# Reading the surface of an algal phosphatase, side chain by side chain

How does a small protein hold on to a surface that is partly greasy and partly charged? At this site on a protein-serine/threonine phosphatase from Emiliania huxleyi, a strand and a helix presented leucine, phenylalanine and proline amid acidic and basic side chains. Covering the hydrocarbon meant also finding partners for the charges, or leaving them in water.

The target sequence was: LLLSGESFASNREKLQAAGVTAIIACGCRCHFVDTFTYLDVRLKDDSHAKAGRHLDPAADFIALHLAKGGTVLCHCKAGICRSTTMVMAYLIKYRGLGVDEALAAVRQARRCANPRGEFVAAL

The starting design, a 93-residue minibinder, was: SANAIAKKAIEEAVKAGEIKRKKEVLKVLEDFVKKYPHKKDPDEVLFNFLFEAREELGLSRKFGYAMVDALVKHFPMSPETIRIFYNLADSMN

This is the structural model for those sequences.
């Protein structure tokens, strides 16, 4: 399970070298639909965006593809807020973590992860 | 094929769920299949179809359960994968 911004997500060769098979694009373009299985999460990074209805499907998508032996990338533009929230949803639902534990786990892999309060509240 | 198995599951769910919007559901499926024509497992096709149909059509939890029931009948999956699909259906309206 990987978390990134747009730079990594827009490079097919790096994605393939990392073993990525499935991608959650959070409010971003799905660049390589012929190569990877995408979940297109249409979510803006603002205080009015409603993340809640996307949390379960995103967590379930991650769980499905990991159960099939795949490698999942979750990304947004910066890899800070939207994609972090979706990875946290997976960690909470399928790994049994609390909200604070999930954020700490994500920050071990990506130090800049910092989801907005409105999205954290929906978790 | 993956697409054929997913289509069969959707058709059975429409019949079982008494869905008034059958043509709309099949249209969304047709458009989805055209967008992603490459080889995929039926479970991946069905998962993404359920997600898109939820977004576009607002289909009920009952329809989601019927689709998963039909998929399990026609496509062998692990118990873990089956549970994940029922979780997805449970998140529908």
């Amino acid at each position: 399970l990987l978390l990134s911004g747009e730079s990594f997500a827009s490079n097919r060769e790096k994605l393939q070298a990392a073993g990525v098979t499935a991608i959650i694009a959070c409010g971003c373009r799905c660049h390589f639909v012929d190569t990877f299985t995408y979940l297109d999460v249409r979510l803006k990074d603002d205080s009015h965006a409603k993340a809640g209805r996307h949390l379960d499907p995103a967590a379930d998508f991650i769980a499905l593809h990991l159960a099939k032996g795949g490698t999942v990338l979750c990304h947004c533009k910066a890899g800070i807020c939207r994609s972090t929230t979706m990875v946290m949803a997976y960690l909470i639902k399928y790994r049994g973590l609390g909200v604070d534990e999930a954020l700490a786990a994500v920050r071990q892999a990506r130090r800049c992860a910092n989801p907005r309060g409105e999205f954290v509240a929906a978790l | 094929s993956a697409n054929a198995i997913a289509k069969k599951a959707i058709e059975e769910a429409v019949k079982a769920g008494e869905i008034k919007r059958k043509k709309e559901v099949l249209k969304v499926l047709e458009d989805f299949v055209k967008k992603y024509p490459h080889k995929k497992d039926p479970d991946e096709v069905l998962f993404n179809f359920l997600f898109e149909a939820r977004e576009e059509l607002g289909l009920s939890r009952k329809f989601g359960y019927a689709m998963v029931d039909a998929l399990v009948k026609h496509f062998p999956m692990s118990p873990e994968t089956i549970r994940i699909f029922y979780n997805l259906a449970d998140s529908m309206n």

Nothing was measured in a laboratory: every structure and outcome was computed. The binder approached mainly through helices 3 and 5. A script chose the substitutions, and each mutant was built on and compared with the best design so far, the incumbent.

## 1. F51W/R54K/S91L

We began with F51W/R54K/S91L, which was predicted to underperform the starting design by a wide margin. On binder helix 3, Phe51 had rested against target Leu39, Asp40 and Pro57, while Arg54 hydrogen-bonded to the backbone of target Arg53. Ser91, on helix 5, had only grazed the target. The mutant had no reliable docked structure, so crowding by tryptophan or leucine remained a guess.

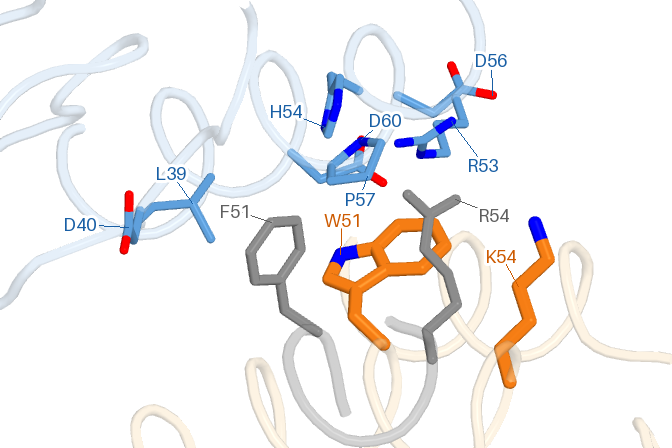
F51W and R54K near target Leu39, Arg53 and Pro57, with old side chains gray, new ones orange and target residues blue. In every panel, a dashed line is a polar contact in that particular model; only those that persist from model to model count as bonds in the text.

## 2. N48M/E55D/T81I

According to the prediction, N48M/E55D/T81I bound better, and it became the incumbent. Binder residue 48 traded a hydrogen bond to the backbone of target Tyr38 for methionine packing against target Thr37. The shorter Asp55 kept the salt bridge to target Arg53. On helix 5, where threonine had scarcely reached target Leu64, Ile81 lay against both Leu64 and Lys68. Added nonpolar contact plausibly helped, though no substitution could be credited alone.

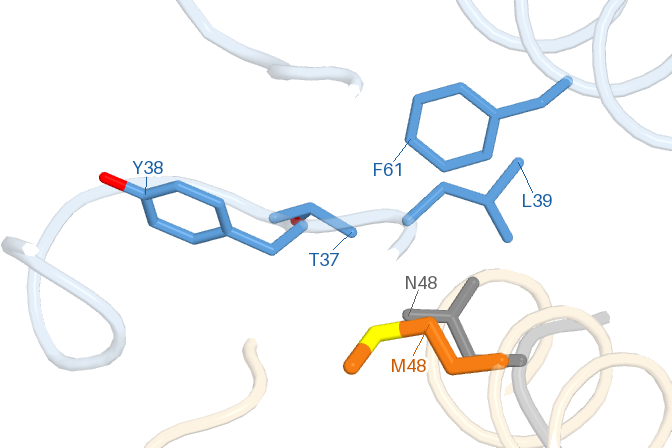
N48M beside target Thr37, Tyr38, Leu39 and Phe61.

## 3. D43E/M48F/I81V

D43E/M48F/I81V strongly disfavored binding in the model, leaving no dependable pose. Binder Asp43 had paired with target Lys68, Met48 had touched target Thr37, and Ile81 had covered target Leu64. The mutant lengthened the acid, replaced a flexible chain with a rigid ring, and removed a carbon from the isoleucine. Any of these might have spoiled the fit.

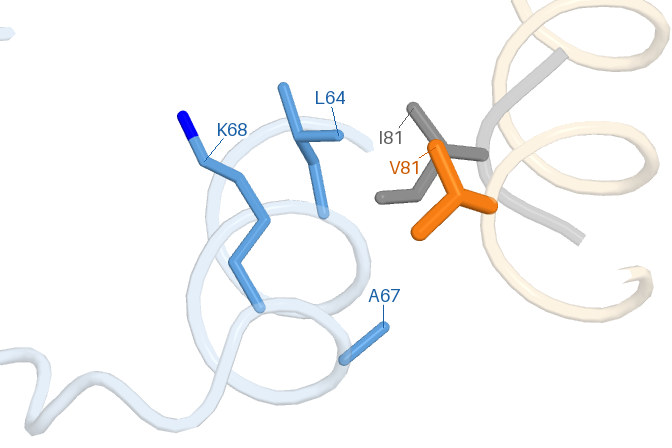
I81V near target Leu64, Ala67 and Lys68.

## 4. F47Y/F51V/I81D

Next came F47Y/F51V/I81D, which was predicted to fall far short of the incumbent and could not be placed with confidence. Binder Phe47 had nestled against target Asp60, Phe61 and Leu64. It gained a hydroxyl, while position 51 lost its ring and position 81 put a charge where isoleucine had met target Leu64. Burying polar groups costs them their water, one possible reason for the result.

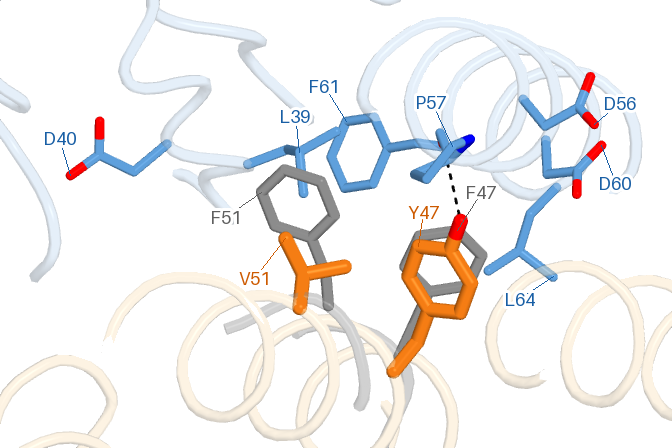
F47Y and F51V among target Leu39, Pro57, Asp60, Phe61 and Leu64.

## 5. E44K/F51L/I81L

The E44K/F51L/I81L mutant was computed to bind far worse, with no settled pose. Binder Glu44, on helix 3, had hydrogen-bonded to target Thr37 and formed a salt bridge with target Lys68, which a lysine would tend to repel. The two leucines preserved hydrophobic character but changed shape, and their share of the loss was unknown.

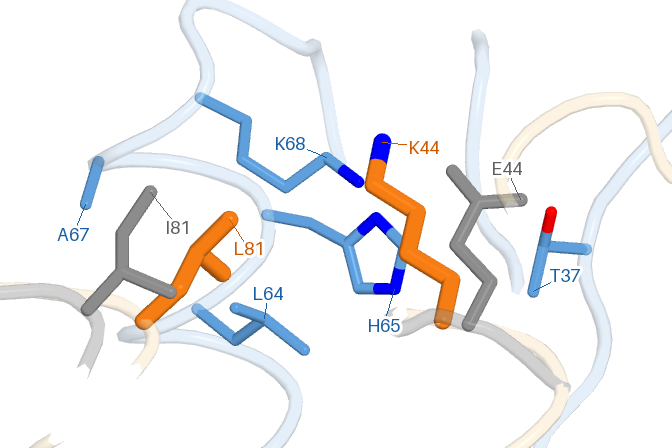
E44K and I81L, overlaid on the incumbent's pose, near target Thr37, Leu64, His65 and Lys68.

## 6. Y36F/F47W

Y36F/F47W weighed heavily against predicted binding, and its position on the target was uncertain. Binder Tyr36, a loop residue touching target Val33, lost only its hydroxyl. Binder Phe47 grew a fused ring system where it had met target Phe61 and Leu64. Crowding there seemed the likelier explanation, but neither change was tested alone.

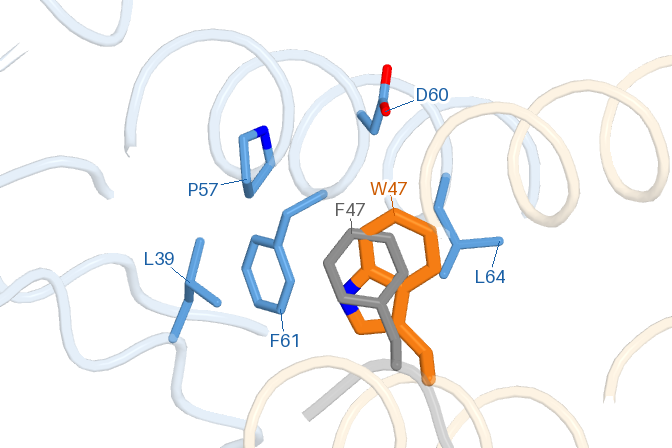
F47W beside target Leu39, Pro57, Phe61 and Leu64.

## 7. H38K/M48V/R83W

The binder carrying H38K/M48V/R83W was predicted to underperform the incumbent. In the binder's loop, His38 had touched target Asp34, but lysine found no lasting partner despite its opposite charge. Val48 only brushed target Thr37, Tyr38 and Phe61, suggesting that it lacked methionine's reach. Binder Trp83 made a new contact with target Tyr94, and Asp41 settled against target Lys68, yet these additions apparently did not compensate.

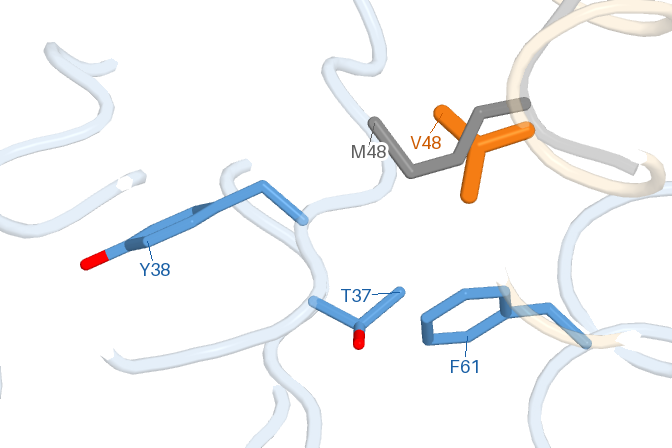
M48V near target Thr37, Tyr38 and Phe61.

## 8. M48I/F51W/D55E

In the prediction, M48I/F51W/D55E bound worse than the incumbent, although its contacts looked richer. Binder Ile48 reached beyond target Thr37 to Leu39 and Phe61. Trp51 added target Asp40 and Val41 to Leu39 and Pro57, and Glu55 still paired with target Arg53. So tryptophan could be accommodated at position 51, but touching more residues was no guarantee of a better design. The contacts left the decline unexplained.

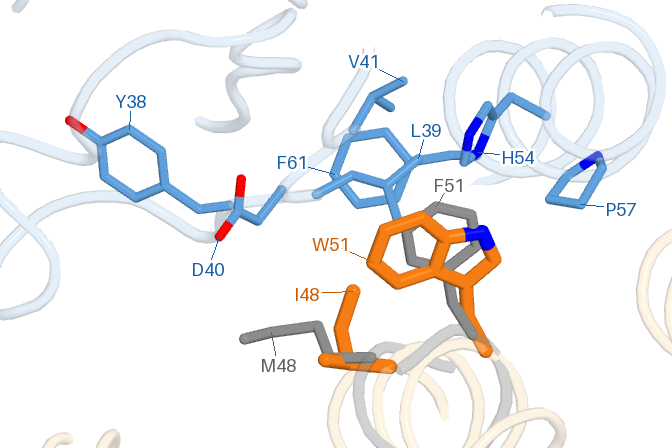
F51W and M48I against target Leu39, Asp40, Val41, Pro57 and Phe61.

## 9. R54M/I81V/L88N

R54M/I81V/L88N sharply disfavored modelled binding and yielded no trustworthy pose. Methionine could not supply the side-chain hydrogen bond that binder Arg54 had given the backbone of target Arg53. On helix 5, valine offered less surface to target Leu64, and a polar amide replaced Leu88, which had skimmed target Pro57 and Asp60. I81V had now appeared in two heavy losses, both times in company.

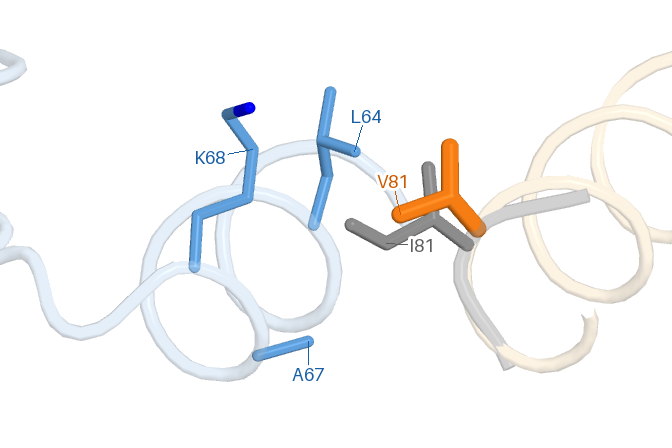
I81V facing target Leu64, Ala67 and Lys68.

## 10. F47T/F51M

Then came F47T/F51M, which was predicted to trail the incumbent badly, without a well-defined pose. The binder's two phenylalanines, one helical turn apart, had together covered target Leu39, Pro57, Phe61 and Leu64. A small polar threonine and a flexible methionine probably could not replace those broad, flat surfaces.

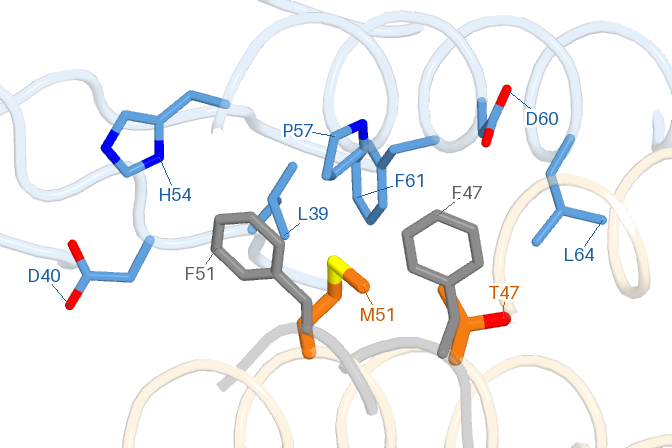
F47T and F51M near target Leu39, Pro57, Phe61 and Leu64.

## 11. F51Y/D55E

According to the prediction, F51Y/D55E bound about as well as the incumbent, which stayed in place. Binder Tyr51 kept the ring contacts with target Leu39 and Pro57, and added a hydrogen bond to target His54. Glu55 preserved the salt bridge to target Arg53. Either both substitutions mattered little, or one offset the other.

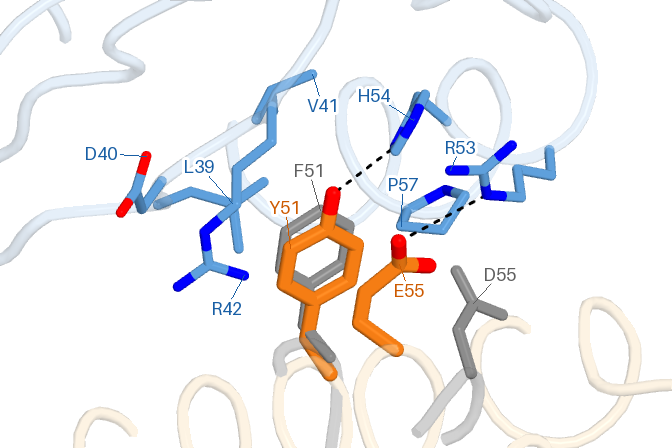
F51Y and D55E beside target Leu39, Arg53, His54 and Pro57.

## 12. K39V/F51Y

K39V/F51Y strongly favored predicted binding, and this mutant became the incumbent. Binder Tyr51 again hydrogen-bonded to target His54, with its ring now against Val41 as well as Leu39 and Pro57. Tyrosine seemed suited to this spot, offering a ring to the hydrocarbon and a hydroxyl to the histidine.

In the binder's loop, position 39 gave up a hydrogen bond to the backbone of target Phe36, and valine only grazed target Thr37. Nearby, binder Lys35 gained contact with target Val33, and binder Tyr36 with target Tyr38, while binder Asp43 lost its packing against target Lys68. Since the previous mutant also had Tyr51, the difference pointed to Val39, the retained Asp55, or both.

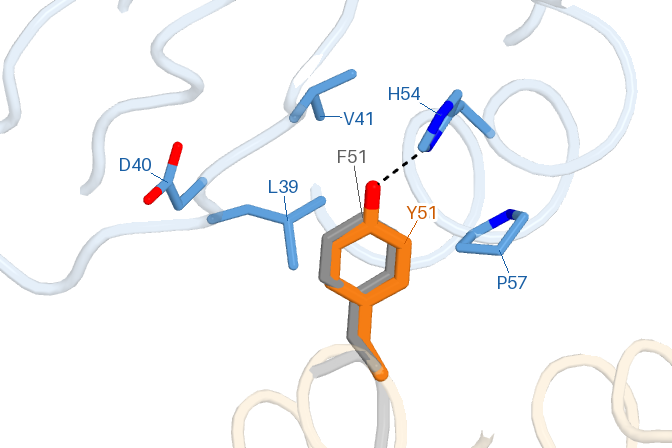
F51Y against target Leu39, Val41, His54 and Pro57.

## 13. N3R/Y65K

The binder carrying N3R/Y65K was predicted to underperform the incumbent severely. Neither position, on helices 1 and 4, held the target before or after, so direct contacts offered no explanation. Elsewhere, binder Lys35 left target Val33 and approached the like-charged target Arg42, while binder Tyr36 and Ser91 lost contacts. The added positive charge, or a shift in the fold, may have acted from a distance.

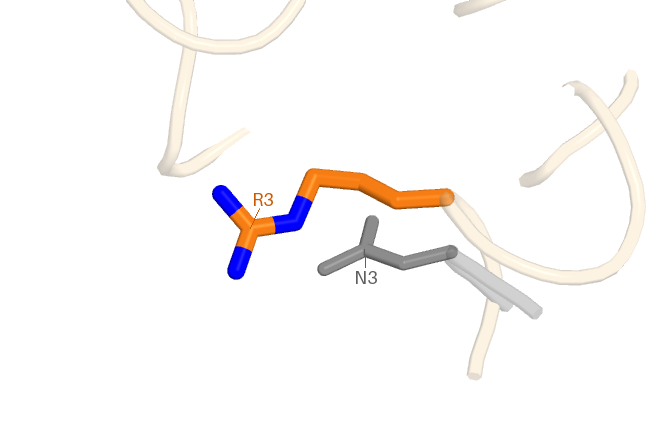
N3R on the binder, with no target residue close enough to be drawn.

## 14. E44V/R61K/Y86R

The E44V/R61K/Y86R mutant was modelled as binding far worse. Binder Val44 touched target Thr37, His65 and Lys68, but could not make glutamate's salt bridge to Lys68. Binder positions 61 and 86 had no persistent target contact in either form. Binder Phe47, Phe85 and Leu88 also lost interactions, and a new salt bridge from binder Glu52 to target Arg42 did not rescue the design.

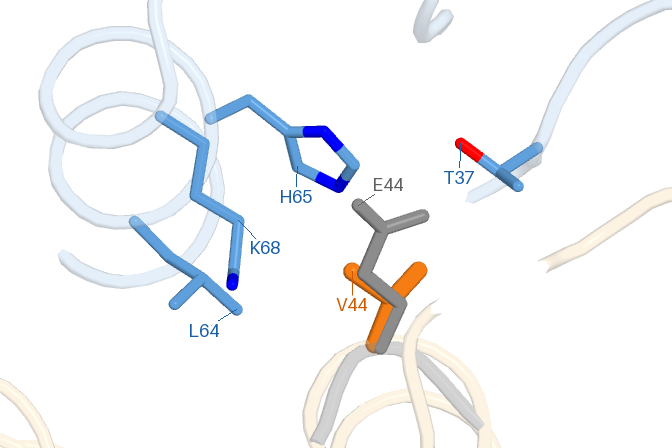
E44V near target Thr37, His65 and Lys68.

## 15. K7L/D55E

K7L/D55E disfavored binding in the computation. Binder position 7 stayed off the interface, and Glu55 paired with target Arg53 as aspartate had. Binder His38 gained a hydrogen bond to the backbone of target Val33, while binder Lys35 and Ser91 lost contacts. No mutant containing D55E had come out ahead, hinting that the shorter acid fitted better, although the contacts did not show why.

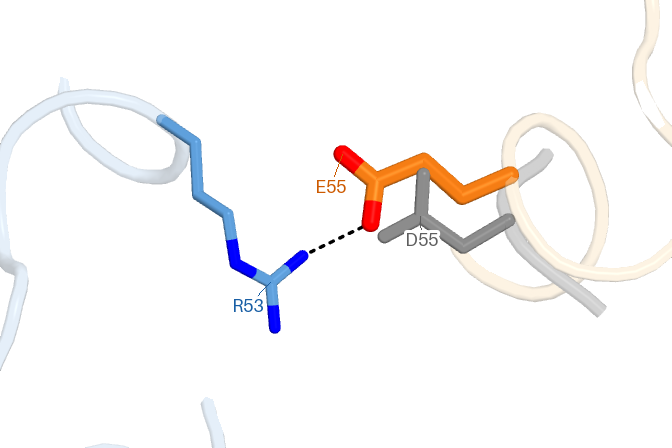
D55E opposite target Arg53.

## 16. F47Y/M48T/I84V

Next was F47Y/M48T/I84V, which was expected to bind less well than the incumbent. Binder Tyr47 hydrogen-bonded to the backbone of target Pro57 and kept Phe61 and Leu64, but lost Leu39 and Asp60. Thr48 exchanged methionine's packing for a hydrogen bond to the backbone of target Tyr38.

On helix 5, Ile84 had spanned target Asp60, Ala63, Leu64 and Tyr94, whereas valine reached only Asp60. Binder Asn87 also let go of target Lys93 and Tyr94. The new hydrogen bonds apparently did not repay the lost packing.

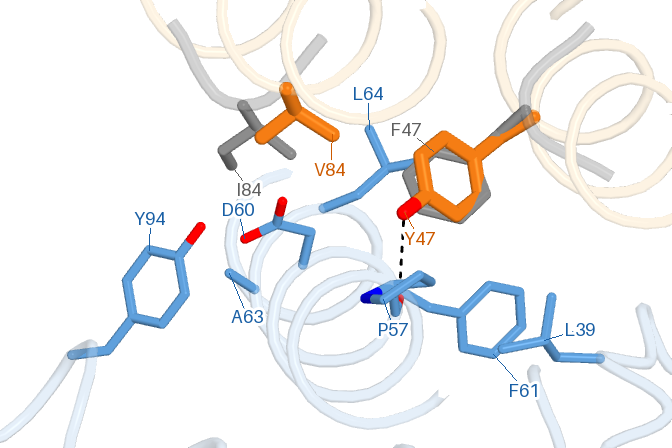
F47Y and I84V among target Pro57, Asp60, Phe61, Ala63, Leu64 and Tyr94.

## 17. V28I/E44V

According to the prediction, V28I/E44V bound far worse than the incumbent. Binder position 28, on helix 2, stayed clear of the target. Val44 still lay against target His65 and Lys68, but the salt bridge was gone, and binder Phe85 again lost target Leu64. A second large drop with E44V, alongside a different companion, strengthened the inference that the charge mattered.

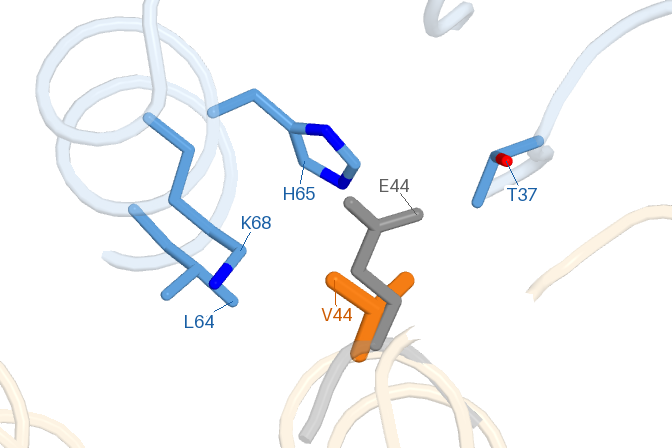
E44V beside target Leu64, His65 and Lys68.

## 18. K35E/H38Y/E44R

K35E/H38Y/E44R greatly disfavored predicted binding. Binder Glu35 lost lysine's contact with target Val33. Binder His38 had hydrogen-bonded to the backbone of target Asp34 and leaned on Asp34, Thr35 and Phe36, but tyrosine merely brushed Val33. Binder Arg44 abandoned target His65 and Lys68 for Thr37, Phe61 and the backbone of Tyr38. Losing both the loop's hold and a salt bridge plausibly explained the drop.

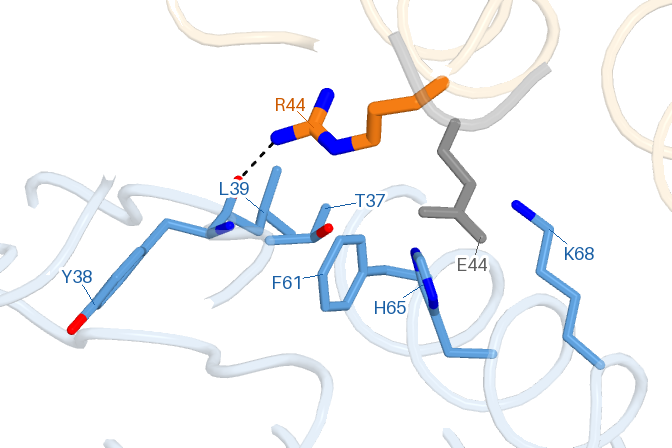
E44R among target Thr37, Tyr38, Phe61, His65 and Lys68.

## What this target asked of a binder

The best design was mutant 12, which differed from the start by K39V/N48M/F51Y/E55D/T81I. It was predicted to bind far better than the start, with a confidently modelled interface.

Its sequence was: SANAIAKKAIEEAVKAGEIKRKKEVLKVLEDFVKKYPHVKDPDEVLFMFLYEARDELGLSRKFGYAMVDALVKHFPMSPEIIRIFYNLADSMN

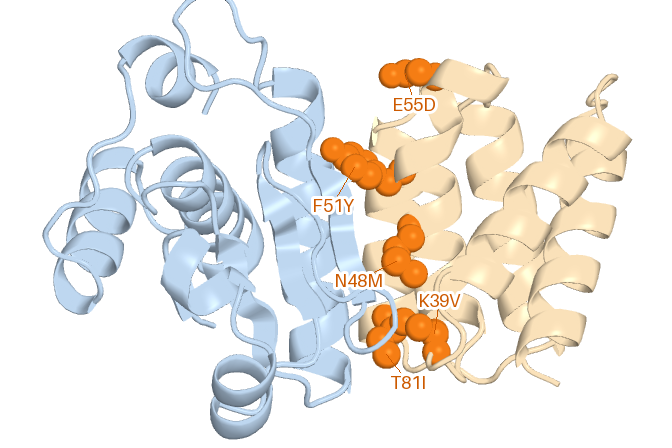
The final complex, with the target pale blue, the binder pale orange and the side chains that differ from the start as orange spheres.

The predictions favored a well-fitted hydrophobic center. On binder helix 3, that meant Phe47 against target Leu39, Phe61 and Leu64, a long, flexible Met48 along target Thr37 and Tyr38, and Tyr51 covering target Pro57 while bonding to His54. On helix 5, Ile81, Ile84 and Phe85 gathered around target Leu64, with Asn87 bonding to target Tyr94.

At the rim, they favored acids facing the target's bases: binder Asp41, Asp43 and especially Glu44 toward Lys68, and Asp55 toward Arg53. The preferred binder loop paired Val39 with a His38 that held target residues 34 to 36.

The changes to avoid, by these predictions, were removing the acid at binder position 44, replacing Phe47 or Met48, losing the ring at 51, and shortening the isoleucines at 81 and 84. Even substitutions away from the interface accompanied large losses. Because substitutions always came in groups, each of these preferences remained an inference about a computed complex.